Student: The target is a possible outer membrane protein from Glaesserella parasuis.

Target sequence: MPTYIHFKKSDEYYSIISKINIPLYNIVFNTGGKIQGKQFNMLNYQDIRNGKTYAKAEVKGTVIQYGKVVEPLKQEILTLPTFDLFSIAFQLSYYGVLPYNFQTTNGKKTLST

Starting minibinder: MKLLTQTIRIEFEDDDGGDTYEVEYDFKKGKVKVNDGKNSRAKRLAKAAKFIFELYKEIIDDI

In silico complex, binder last:
């Protein structure tokens, strides 16, 4: 099954679309954020299953809001650089480093290092 | 569905234009291969791609 990832960087912003097609099951990951210095800072992330958002994470100001869409979204104060897994991969591809402390998210959970 | 190897086609679009890489992952051996990627970005992407493939495998195995 071919998997497709499109990375786009323009000015200070980046976006990543990843698509997985398996029989009768479509998964799309959609990430966008801002580049500051040598760091990709995620602002939005969606896990889309069969055309419907399954989970998401959004950064607004100093907070991150996230969770499965069938549940009330969680909200936490954003105190560290935050990455989804695709932002991590391209951070490493472009800059070869990660911040010493950071948070990760898969849309369902957000974890600090 | 059975995954022995998986190819990811990665397209980059940035201020210098577009590049395309093919990254292949062998789930049995846990190895990543990048076709025609010699620059430092492609090499670092190959190392990082393993985490993406393992995530994909986990999702597919779960549902």
């Amino acid at each position: 099954m071919p998997t497709y990832i499109h990375f786009k960087k323009s000015d200070e912003y980046y976006s990543i679309i990843s698509k997985i097609n398996i029989p009768l099951y479509n998964i799309v990951f959609n990430t966008g954020g801002k580049i500051q210095g040598k760091q990709f800072n995620m602002l939005n992330y969606q896990d889309i299953r069969n055309g419907k958002t399954y989970a998401k994470a959004e950064v607004k100001g100093t907070v991150i809001q996230y969770g499965k869409v069938v549940e009330p979204l969680k909200q936490e104060i954003l105190t560290l650089p935050t990455f989804d897994l695709f932002s991590i991969a391209f951070q490493l591809s472009y800059y070869g480093v990660l911040p010493y402390n950071f948070q990760t998210t898969n849309g369902k959970k957000t974890l600090s290092t | 569905m059975k995954l022995l190897t998986q190819t990811i086609r990665i397209e980059f679009e940035d201020d210098d234009g577009g590049d395309t890489y093919e990254v292949e992952y062998d789930f049995k051996k846990g190895k990543v291969k990048v076709n025609d990627g010699k620059n430092s970005r492609a090499k670092r992407l190959a190392k990082a791609a393993k985490f993406i493939f393992e995530l994909y495998k986990e999702i597919i195995d779960d549902i």

Everything said here about structures and binding is computed, not measured.

What happens when the binder's Arg44 goes to Lys?

Tutor: The mutant is expected to be a stronger binder and becomes the parent. From the binder's helix, arginine hydrogen-bonds to the backbone of target Leu92, Ser93 and Tyr94, while lysine only rests against Ser93. The lost bonds leave the gain unexplained.

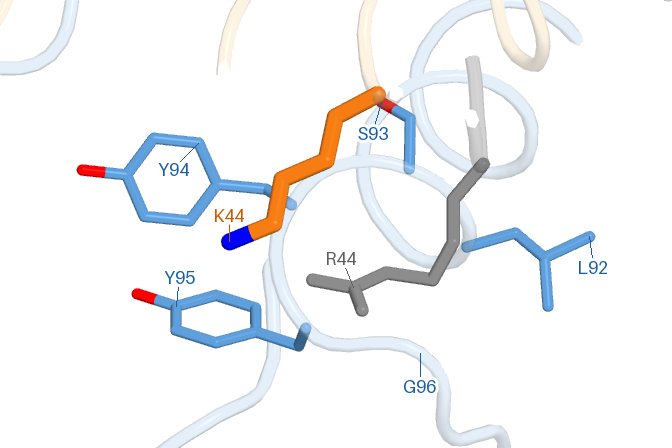
Arg44 to Lys near target Leu92, Ser93 and Tyr94, with the old side chain gray, the new one orange and target residues blue. Dashes in these pictures mark polar contacts in a single prediction; only those that persist from model to model count as bonds in the text.

Student: And Asp15 to Glu?

Tutor: Predicted binding is about the same, so the parent stays. This loop aspartate forms a salt bridge with target Lys9 and a hydrogen bond to the backbone of target Asp11. The longer glutamate loses both and remains near Asp11's like charge, apparently at little cost.

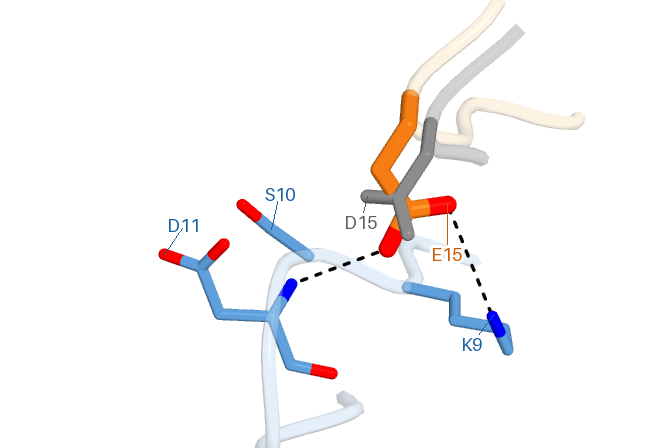
Asp15 to Glu beside target Lys9, Ser10 and Asp11.

Student: What about Met1 to Phe?

Tutor: No real change is expected, and methionine stays. It has no steady hold on the target from the start of the chain. The ring reaches target Ile22 and Tyr25, but contact from a potentially mobile end may be worth little.

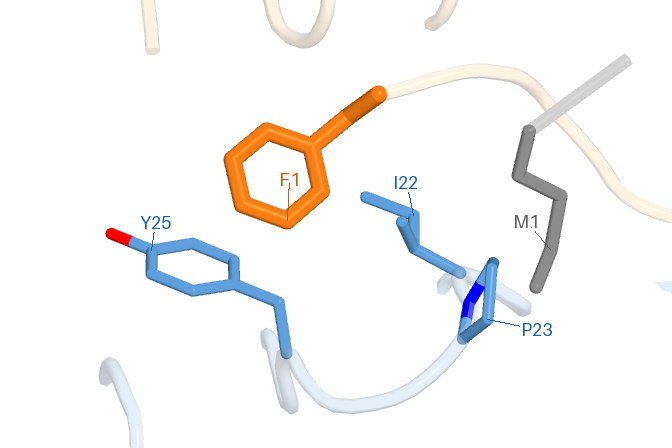
Met1 to Phe near target Ile22, Pro23 and Tyr25, with the old binder laid onto the new pose.

Student: Does reversing a charge, Glu11 to Lys, matter?

Tutor: It gives what is expected to be a stronger binder, our new parent. Position 11 lies in the binder strand that pairs with a target strand. Lysine keeps the backbone bonds to target Ile5 and Phe7 and the contact with His6, but gives up glutamate's hydrogen bond and packing with Tyr4. Binder Ile10 gains contact with target Ile5, so the benefit may be indirect.

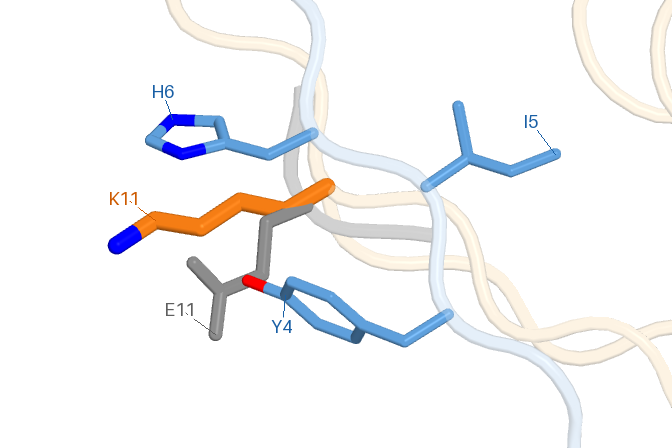
Glu11 to Lys across from target Tyr4, Ile5 and His6.

Student: And Glu13 to Arg, along the same strand?

Tutor: That mutant is expected to be a much weaker binder and is dropped. Glutamate hydrogen-bonds to target His6, lies against Lys8, and pairs through its backbone with Phe7 and Lys9. Arginine retains only the Phe7 pairing. A positive charge among those lysines plausibly loosens this end of the strand.

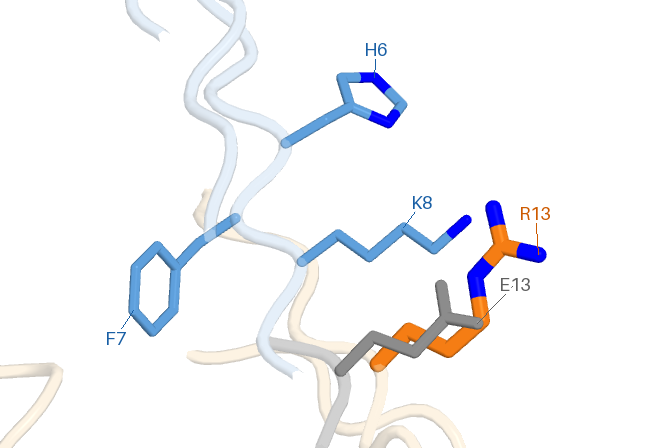
Glu13 to Arg beside target His6, Phe7 and Lys8.

Student: Suppose Asp15 to Glu comes together with Tyr56 to Asn.

Tutor: The pair is expected to make a stronger binder, and both are carried forward. Glu15 keeps the salt bridge to target Lys8 that aspartate makes in this parent, and adds a hydrogen bond to Ser10. In the helix, Tyr56 touches target Thr3, Ile20, Phe29 and Phe86. The small, polar asparagine leaves both phenylalanines, stays against Ile20 and hydrogen-bonds to Thr3. Glu15 alone was neutral in an earlier parent, but neither mutation is isolated in this one.

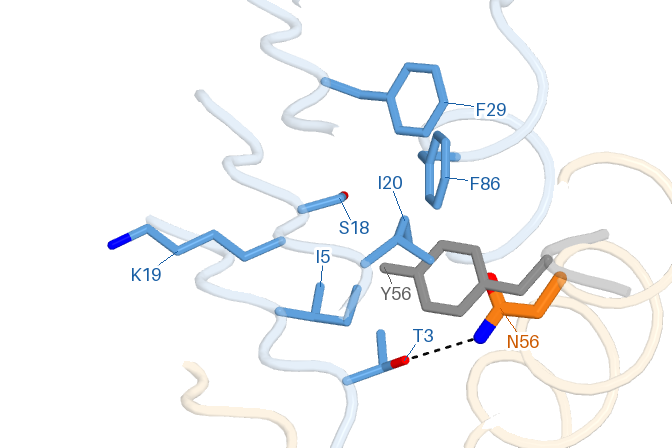
Tyr56 to Asn among target Thr3, Ile20, Phe29 and Phe86.

Student: How does Ile63 to Leu fare?

Tutor: A weaker binder is expected, so isoleucine stays. This last residue touches target Tyr25 and Ile27, and leucine adds Ile22. However, binder Phe51 loses target Leu85, so the extra reach may come at the expense of the helix's fit.

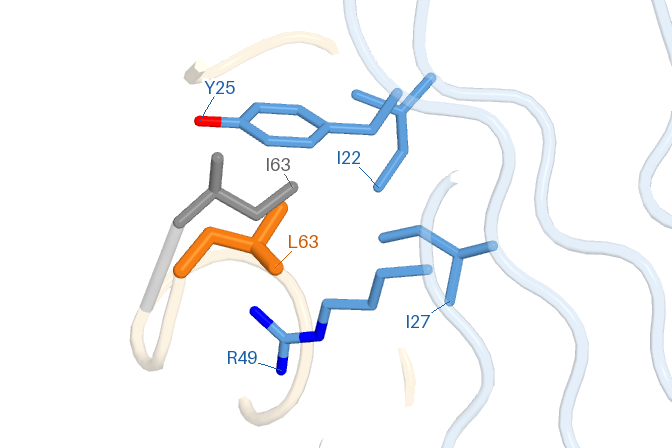
Ile63 to Leu near target Ile22, Tyr25 and Ile27.

Student: What does Glu13 to Arg do in the current parent?

Tutor: It is expected to be a far weaker binder and is discarded. Glutamate still holds target His6, Phe7, Lys8 and Lys9, whereas the mutant cannot be placed reliably, so its contacts are unknown. The outcome is again consistent with charge repulsion.

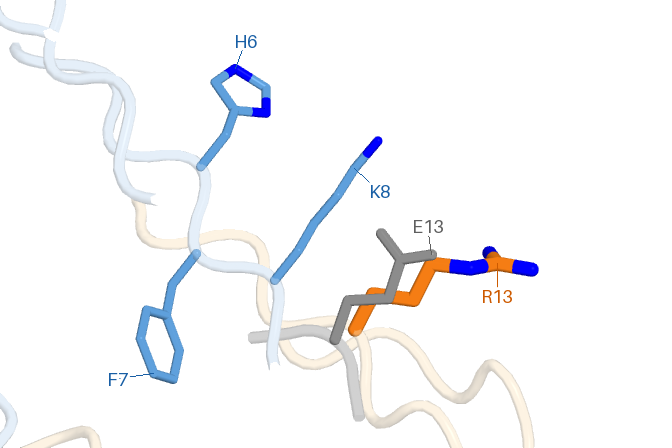
Glu13 to Arg with target His6, Phe7 and Lys8.

Student: What about Asp16 to Lys with Leu55 to Ile?

Tutor: This mutant becomes the parent, as it is expected to be a stronger binder. In the loop, Asp16 touches target Ser10 and bonds to the backbone of Asp11, but sits near that residue's negative charge. Lysine only grazes Asp11 and removes the like-charge pairing. In the helix, Ile55 meets target Leu85 and Phe86 as leucine did, while binder Phe12 and Ile52 gain target Phe90. Charge relief and better packing could each contribute.

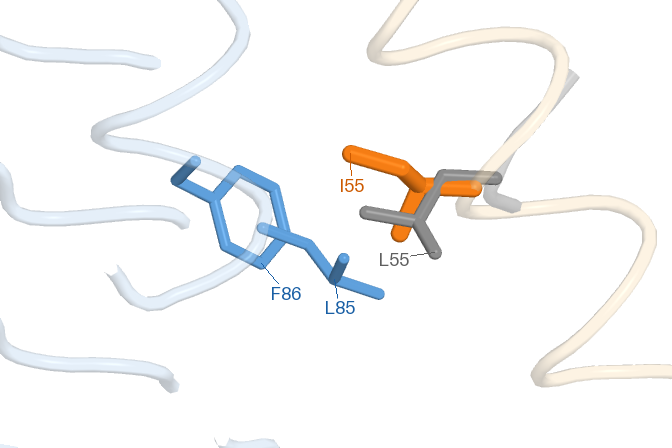
Leu55 to Ile against target Leu85 and Phe86.

Student: And Ile52 to Thr?

Tutor: Expect a much weaker binder, so the parent stands. Isoleucine reaches from the helix to target Ile5, Phe86 and Phe90. Threonine loses Phe90, as do binder Ile10 and Phe12. A smaller side chain bearing a hydroxyl probably suits this hydrophobic cluster poorly.

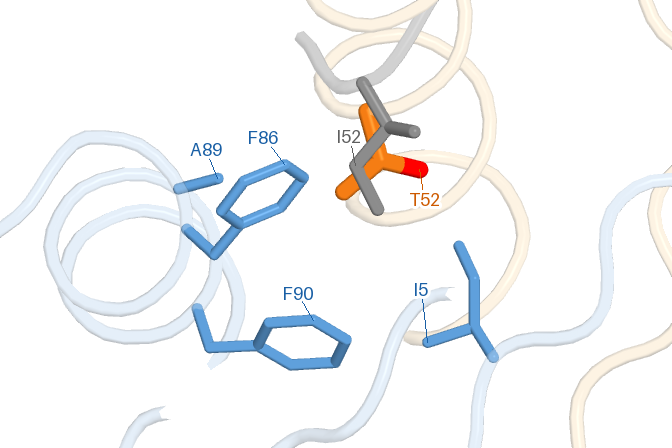
Ile52 to Thr among target Ile5, Phe86, Ala89 and Phe90.

Student: How about Leu45 to Met plus Ile60 to Val?

Tutor: Together they are expected to give a far weaker binder, and neither is kept. Both lie in the helix. Methionine preserves leucine's contact with target Phe90, but the shorter valine loses isoleucine's hold on target Ile22. Binder Phe12 also leaves Phe90, and binder Asp14 loses its salt bridge to target Lys9. Either mutation could be responsible.

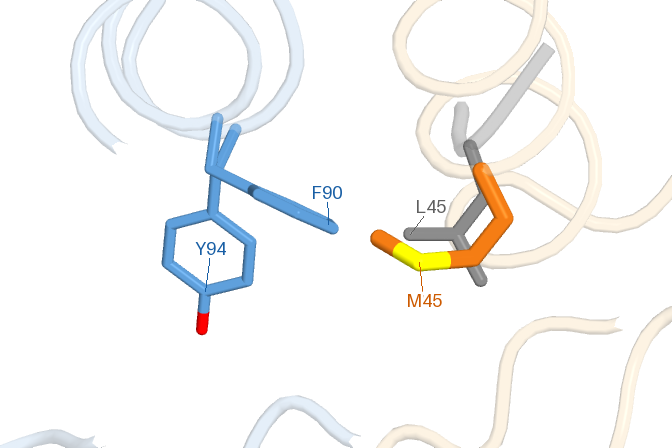
Leu45 to Met near target Phe90 and Tyr94.

Student: What follows from Lys44 to Tyr?

Tutor: A much weaker binder is expected, and lysine remains. Lysine now lies along target Tyr94, and tyrosine touches both that residue and Ser93. Yet binder Phe12 and Leu45 lose target Phe90, and binder Ala48 loses target Ala89. The rigid ring may shift the helix. Since lysine also outranked arginine, a slender side chain may fit best.

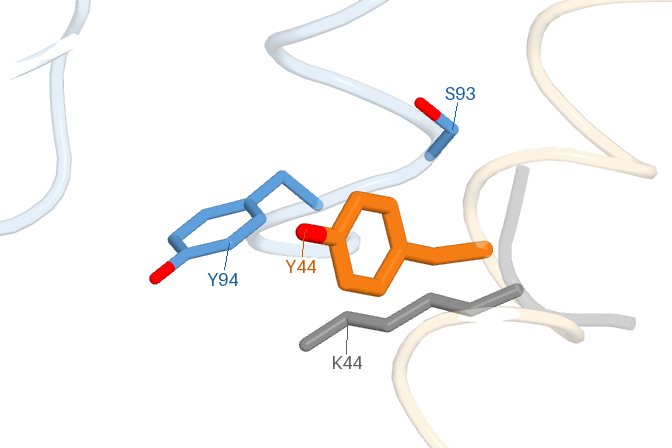
Lys44 to Tyr beside target Ser93 and Tyr94.

Student: And Met1 to Phe in this parent?

Tutor: Here it is expected to be a weaker binder and is set aside. Neither side chain holds the target steadily. Binder Lys44 loses target Tyr94, but the contacts offer no clear cause.

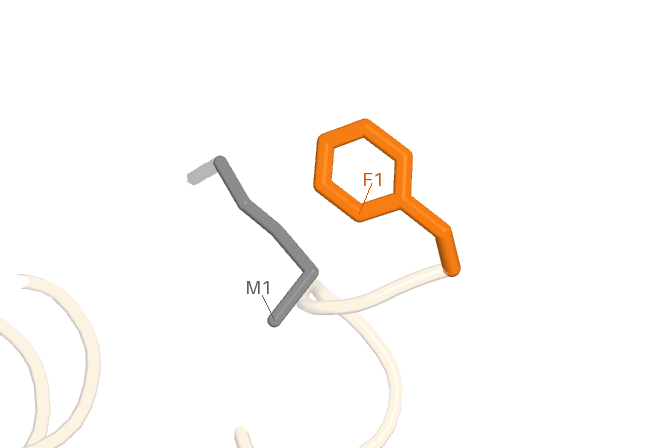
Met1 to Phe, with the old binder laid onto the new pose and no target residue close enough to draw.

Student: What about Ile8 to Met?

Tutor: The prediction is a far weaker binder, so we keep isoleucine. It only brushes target Thr3 and Ile5, and methionine engages both more fully. But binder Ile10 and Phe12 lose target Phe90, and Asp14's salt bridge breaks. Isoleucine's branched shape favors strands, so it may help position its neighbors.

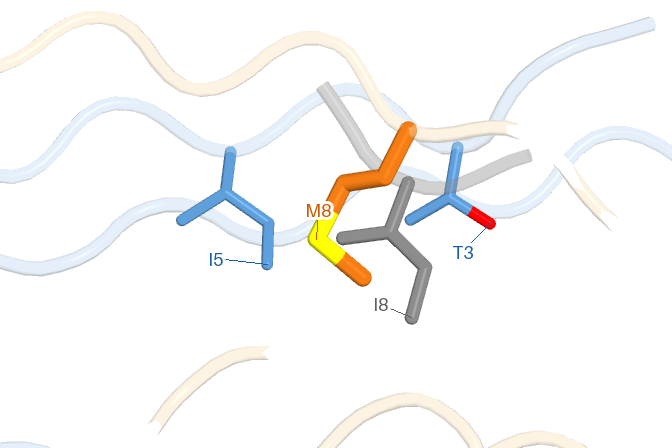
Ile8 to Met beside target Thr3 and Ile5.

Student: And Gln6 to Tyr?

Tutor: This is expected to be a much weaker binder and goes no further. Glutamine, early in the strand, has little contact with target Thr3, while tyrosine presses against it and forms a hydrogen bond. Farther along, binder Phe12 loses contact with target Lys9 and Asp14 loses its salt bridge there. Accommodating the ring may disturb the strand's far end.

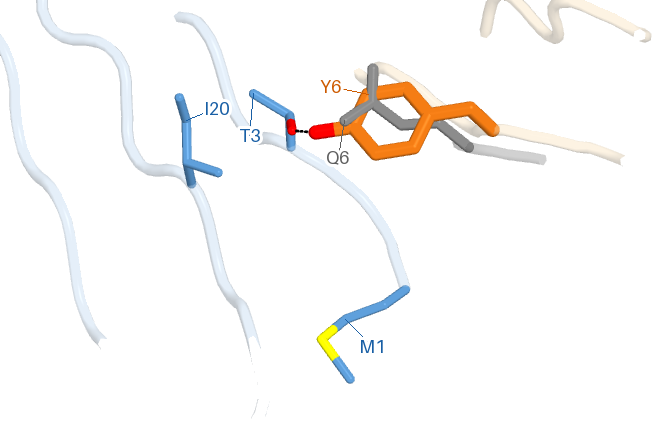
Gln6 to Tyr near target Met1, Thr3 and Ile20.

Student: What does Lys47 to Leu do?

Tutor: It yields what is expected to be a far weaker binder, leaving the parent unchanged. Both side chains touch target Ser93 from the helix, but binder Phe12 and Leu45 lose target Phe90, and binder Ala48 loses target Ala89. Lysine may suit this polar contact better than a branched hydrocarbon does.

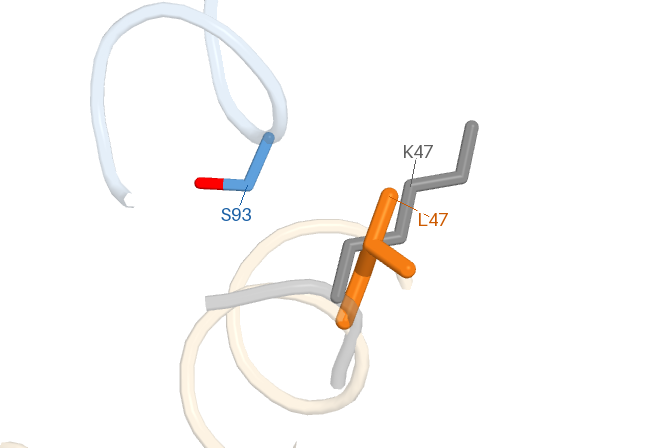
Lys47 to Leu beside target Ser93.

Student: Which design is best overall?

Tutor: The current parent, carrying Glu11 to Lys, Asp15 to Glu, Asp16 to Lys, Arg44 to Lys, Leu55 to Ile and Tyr56 to Asn. It is expected to be a much stronger binder than the starting design, and its interface is modelled with confidence.

Final sequence: MKLLTQTIRIKFEDEKGGDTYEVEYDFKKGKVKVNDGKNSRAKKLAKAAKFIFEINKEIIDDI

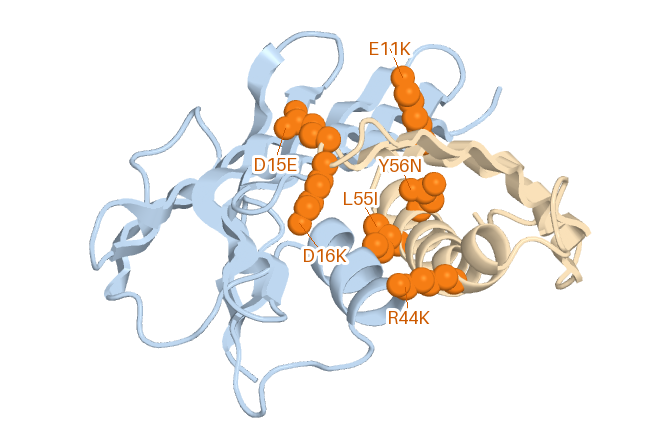
The final complex, with the target pale blue, the binder pale orange and side chains that differ from the start as orange spheres.

Student: So what does this target want from a binder?

Tutor: The predictions favor a strand that pairs with the target's backbone from Thr3 to Lys9, ending in acidic residues, binder Glu13, Asp14 and Glu15, beside target His6, Lys8 and Lys9. They favor hydrophobic side chains at binder positions 10, 12, 45, 48 and 52 around target Phe90, with Phe51, Ile55, Ile59, Ile60 and Ile63 extending the helix's nonpolar contacts. Lysine is preferred at 11, 44 and 47. Asn56 beside target Thr3 and Lys16 near target Asp11 also fit, though each arrived with another mutation.

They argue against arginine at 13, a small polar residue at 52, tyrosine at 6 or 44, methionine at 8 and leucine at 47. Avoid trading established contacts for a new local one, since many of the mutants predicted to be much weaker loosen the packing around target Phe90.